A binder for gas vesicle protein C from Nostoc has to grip a long helical surface on which oily side chains alternate with charged and polar ones. The chemical problem is to cover the former while leaving the latter access to water or a suitable partner. All structures and outcomes here are model predictions, and experiments might show different effects on binding.

The target sequence, possibly one domain of the protein: MTALMEKIRQEHKSIAEEVSQLFRETHEFLSATTANREEQAKKQAQYLHQFQQNLEQTTHEFLAETAKNRTEQAKAQKQYLHQFRQDLFVSIFGTHI

The starting minibinder, 63 residues long: PSEEELMEMLKTARELLKQAKEAHKQLKKAAENGNMIAMRKNADMIDKNLESVINILEAVASA

The predicted pose of the binder on its target:
């Protein structure tokens, strides 16, 4: 066995071991990445559904609050107009009705 | 094949293995960025380079 043949045999073994290790690491990484991506996609869908529900509720509350404010303003304007008409009647006729 | 030719074949295998290891690093970077096209490209490069290395190792062992 020459010194060069021993070096060839050791390098061959070292390369084969590194090939096996790289193949295993790549396979394990791709398998873990695929499983993790599927779980993250499920979590993202759940988050988007919850976000959409929260947005619909917030929009509904905003629209309901806006409608209530217009109703209260209209009620106040009607009361003000009624009082104004009463005051005007008293000013013109000098009597209360 | 001479002993010198066998060692040159192993040097070629070592270079292909180095390229496969670099593609593995790029595979991990592509995964961090969510770049599925780059992930597939680098995984295919690892597979092709490792197949070439294995073929060289078989040829050396058969000599």

The binder uses two helices. Along the first, L10 nestles among target I8, E11, H12 and I15, while R14 and K21 form salt bridges with target glutamates. From the second, L50 and L57 reach the target's nonpolar side chains between I15 and F23. Each mutant is compared with the parent sequence, meaning the best design so far. Mutations always refer to the binder.

The first mutant, L10K with I54E, ranks worse. Lysine hydrogen-bonds to the backbone of target I8 and stays beside H12, but loses leucine's packing with I8, E11 and I15. On the second helix, E54 presses against target V19. Both mutations bring charge to nonpolar surface, a plausible cost that cannot be assigned to either alone.

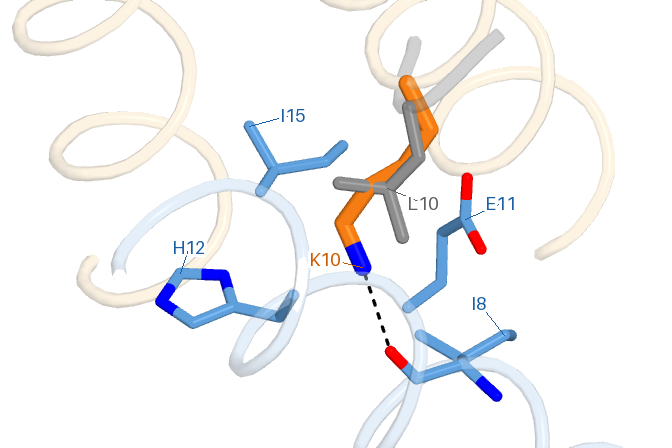
L10K beside target I8, E11, H12 and I15, with the old side chain gray, the new one orange and target residues blue. Throughout, dashed lines are the polar contacts of just the one model drawn; some don't hold up in repeat predictions, and the text doesn't count them.

Combining L10Y with L50F ranks far worse, and the model cannot place the binder reliably. Both leucines normally sit within the interface, L50 against target V19, L22 and F23. Aromatic rings may crowd these spots, but there are no dependable new contacts to check.

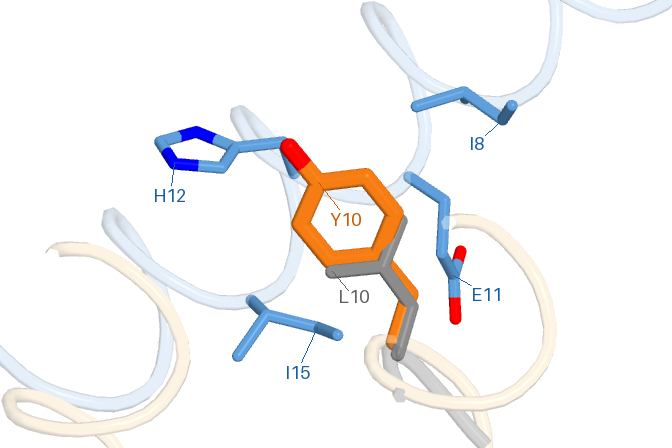
L10Y laid onto the parent's pose, near target I8, E11, H12 and I15.

L57Y ranks about the same, so the parent sequence stays. Leucine touches target H12, I15 and A16, with a backbone hydrogen bond to H12. Tyrosine keeps H12 and I15 and hydrogen-bonds to E11 instead. The binder shifts, gaining contact at target F29 and L30 while its E3 leaves target T2 and M5, so gains and losses may cancel.

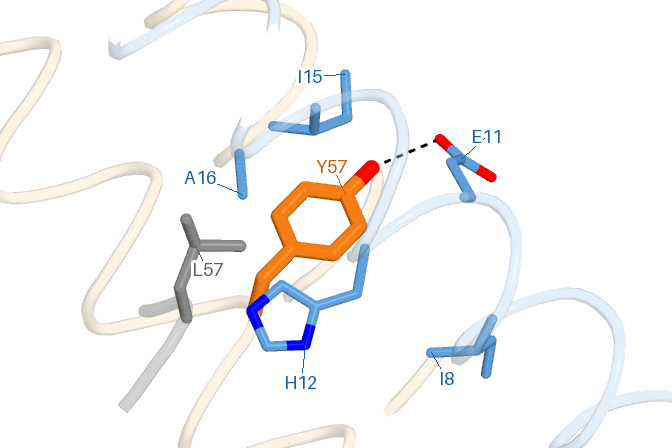
L57Y with target I8, E11, H12, I15 and A16.

With A13E, the design ranks worse. This first-helix alanine only grazes target I15, whereas glutamate lies against it and hydrogen-bonds to H12. However, the binder moves and its L10 loses target I8. The longer side chain seems to win its contacts at a neighbor's expense.

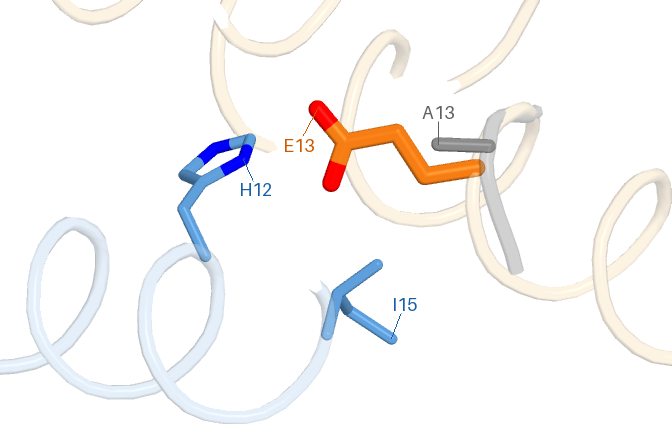
A13E near target H12 and I15, with the old binder laid onto the new pose.

A20I together with K28F ranks far worse and yields no trustworthy pose. In the parent sequence, A20 skims target L22 and K28 rests on target F29. Both mutations add nonpolar bulk to the first helix, but which causes the trouble is unresolved.

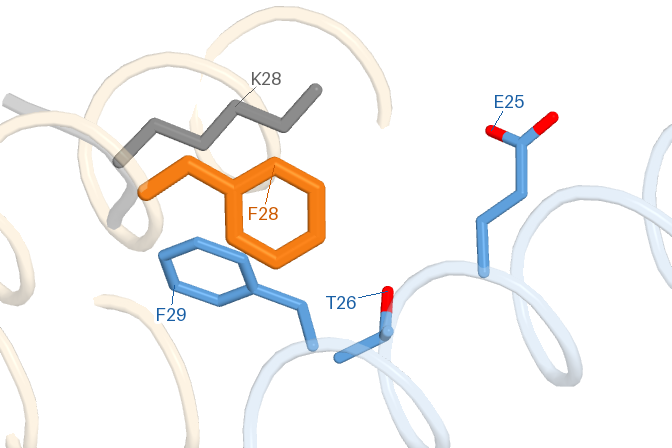
K28F laid onto the parent's pose, near target E25, T26 and F29.

E3W paired with L10Y ranks far worse. Tryptophan keeps target L4 but gives up glutamate's contact with M5 and hydrogen bond to T2. Tyrosine retains leucine's partners and adds a hydrogen bond to target H12, yet the binder shifts and its M7 leaves target K7 and I8. Position 10 looks sensitive, although it has not been changed alone.

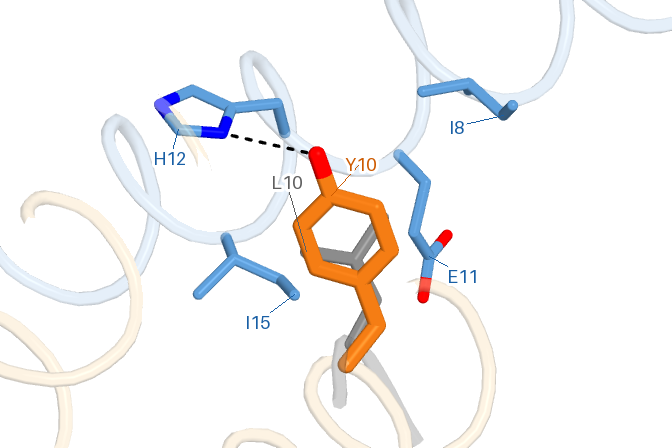
L10Y among target I8, E11, H12 and I15.

The mutant carrying L50P and L57Y ranks far worse, with no credible docking arrangement. Since L57Y alone is tolerated, suspicion falls on the proline. It lacks the backbone NH that a helix needs, and it removes the leucine covering target V19, L22 and F23.

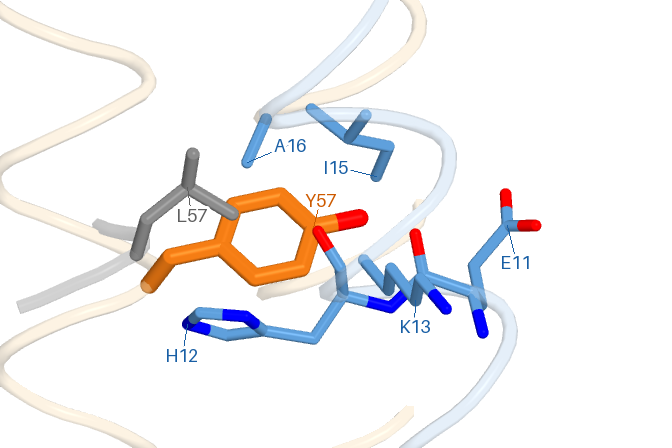
L57Y laid onto the parent's pose, near target E11, H12, K13, I15 and A16.

D47F ranks better and becomes the parent sequence. The aspartate, on the second helix, has no lasting contact with the target. Phenylalanine reaches target F23, T26, L30 and L88, while binder A43 and I46 settle against target L30 and L22. Covering this largely nonpolar patch probably outweighs the lost hydrogen bond between binder H24 and target T26.

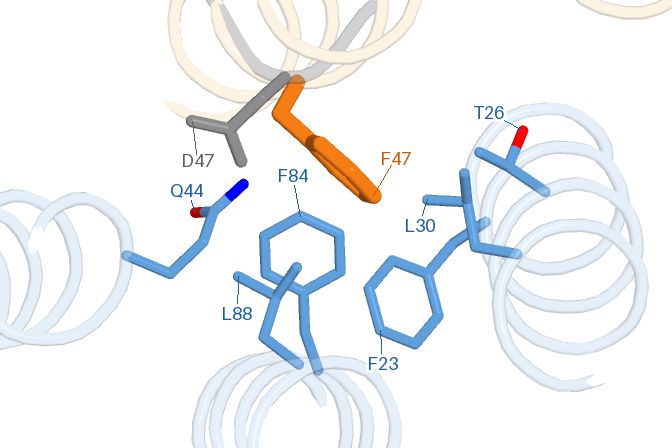
D47F with target F23, T26, L30 and L88, with the old binder laid onto the new pose.

Making A31T and F47H together ranks far worse. Threonine keeps alanine's contact with target F29 and adds T33. Histidine leaves the patch that phenylalanine covers and meets target L81 and R85, while binder A43 and I46 lose their recent gains. This fits a need for a nonpolar residue at 47, though threonine may share the blame.

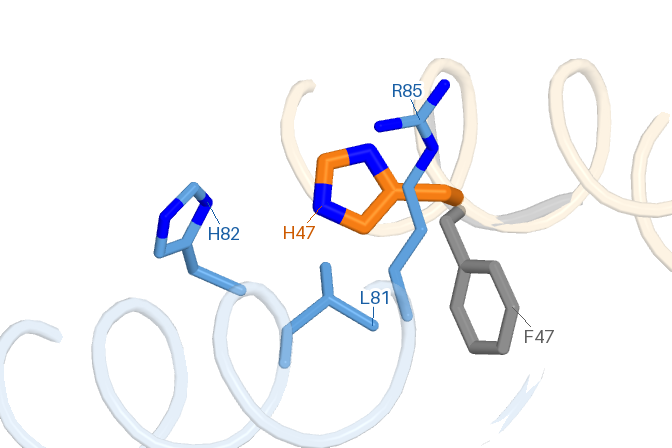
F47H near target L81, H82 and R85, with the old binder laid onto the new pose.

K28Y ranks worse. Both side chains lean on target F29, so the contacts do not explain the drop. Placing one aromatic ring beside another is no guarantee of improvement.

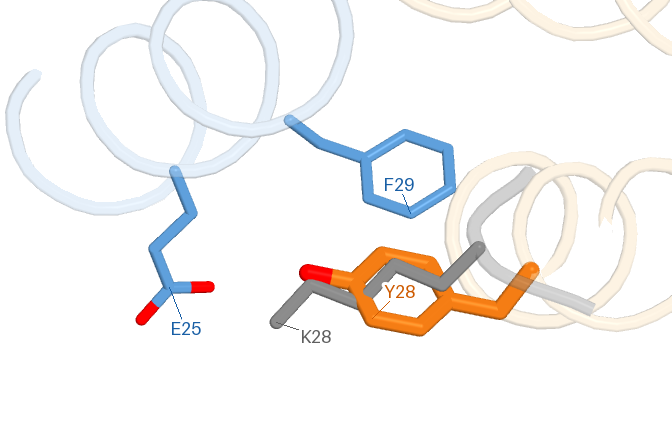
K28Y beside target E25 and F29.

H24F with I54K ranks better, and both mutations join D47F in the parent sequence. Phenylalanine keeps histidine's contacts with target L22 and T26 and extends to E25. Lysine gives up isoleucine's contacts with target V19 and L81. A more hydrophobic ring may suit the surface near L22, and lysine can face water, but their separate contributions are unknown.

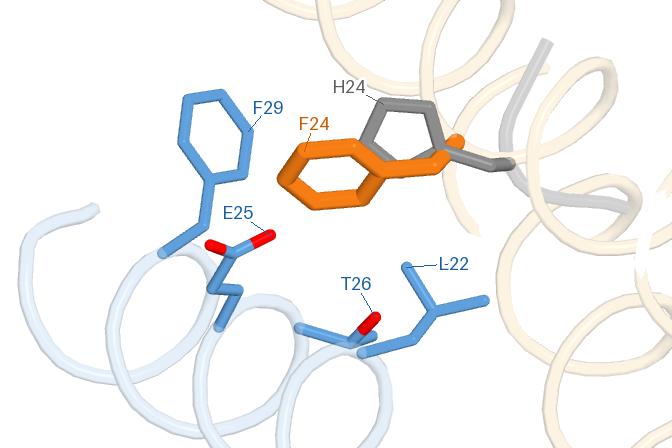
H24F with target L22, E25, T26 and F29.

E51M leaves the ranking essentially unchanged and is not kept. Neither side chain at this second-helix position engages the target consistently. Binder F24 now touches target F29, with no evident benefit.

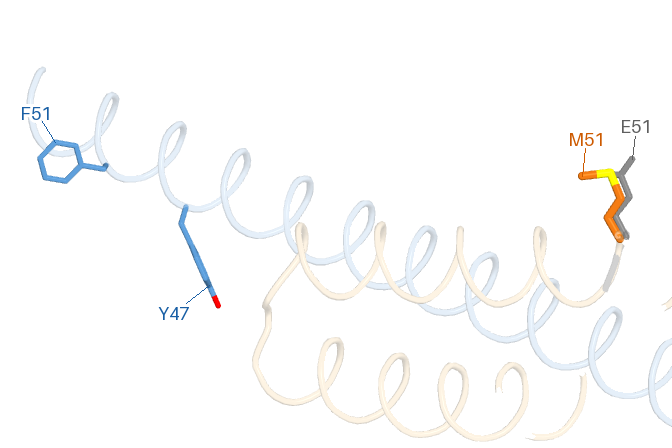
E51M with target Y47 and F51.

The pair E58M and S62F also ranks about level, and the parent sequence stands. The original residues, near the binder's C-terminus, have no stable target partners. Methionine brushes target T58 and phenylalanine meets L81, contacts that may be too peripheral to matter.

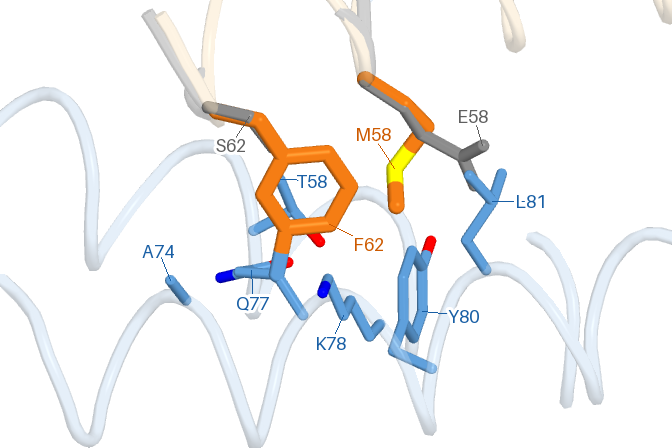
E58M and S62F near target T58, Y80 and L81, with the old binder laid onto the new pose.

A13L ranks far worse. Like alanine, leucine makes only glancing contact with target I15, so the contacts offer no explanation. Since glutamate also fares worse here, the position may simply need a small side chain.

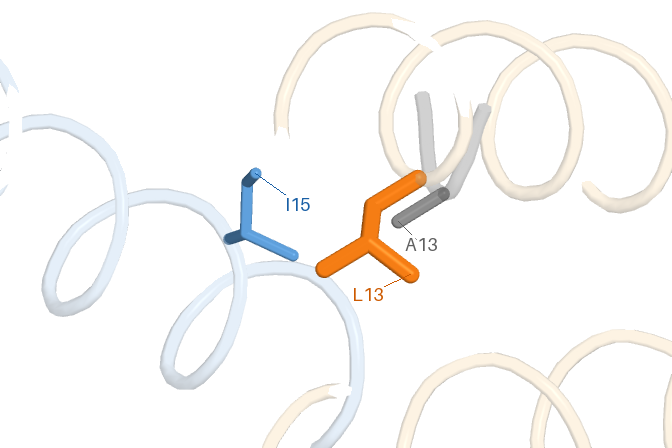
A13L beside target I15.

I46F combined with L57F ranks far worse, and the binder's placement becomes uncertain. In the parent sequence, I46 fits against target L22 and T26, and L57 against H12, I15 and A16. The earlier tolerance of tyrosine at 57 makes crowding at 46 the likelier cause, but neither phenylalanine is tested alone.

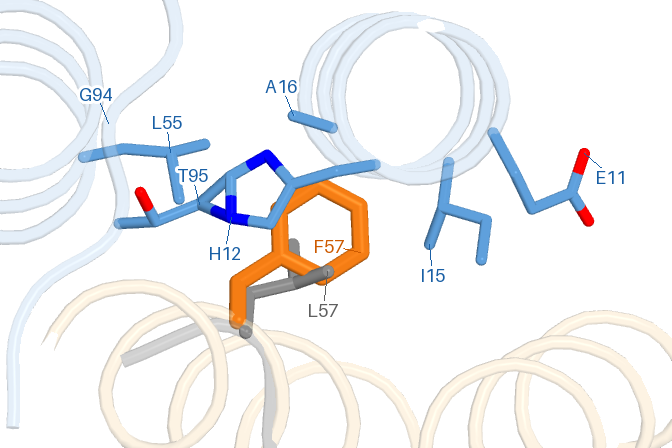
L57F laid onto the parent's pose, near target E11, H12, I15 and A16.

L27E ranks worse. This first-helix leucine spans target F29 and L30, while glutamate holds only F29. A carboxylate is probably a poor match for two such oily partners.

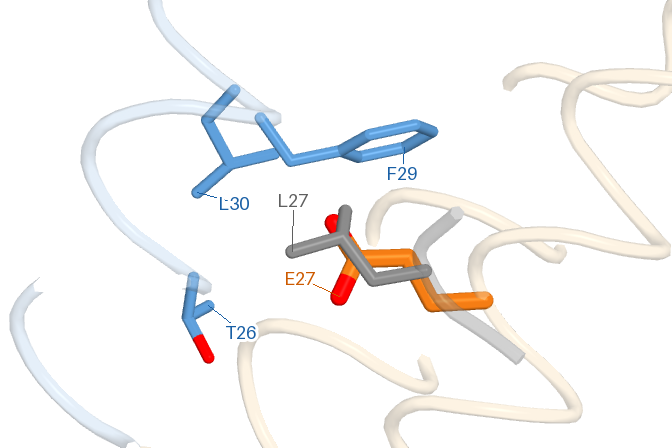
L27E with target T26, F29 and L30.

The best design overall carries H24F, D47F and I54K. It ranks far better than the start, and its interface is predicted with confidence.

The final sequence: PSEEELMEMLKTARELLKQAKEAFKQLKKAAENGNMIAMRKNADMIFKNLESVKNILEAVASA

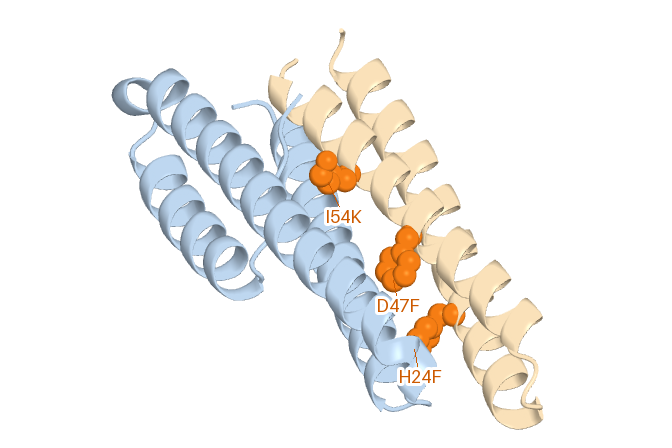
The final complex, with the target pale blue, the binder pale orange and the side chains that differ from the start as orange spheres.

For this target, the predictions favor continuous nonpolar cover from I8 to L30. Binder L10 and L57 serve the region around target H12 and I15, L50 covers target V19, L22 and F23, and L27 covers target F29 and L30. The clearest gain comes from phenylalanine at binder position 47, facing target F23, T26 and L30. Phenylalanine at 24 and lysine at 54 are favored as a pair. Binder R14 and K21 supply positive charge for target E11 and E18, though neither is varied here.

The predictions also favor keeping alanine at binder position 13 and lysine at 28, and avoiding charge at 27 or proline at 50. Mutants with aromatic residues at 10, 46 or 50 rank far worse, always alongside a second mutation, so those warnings are less certain. Extra hydrophobic bulk at 51, 58 and 62 brings no predicted gain.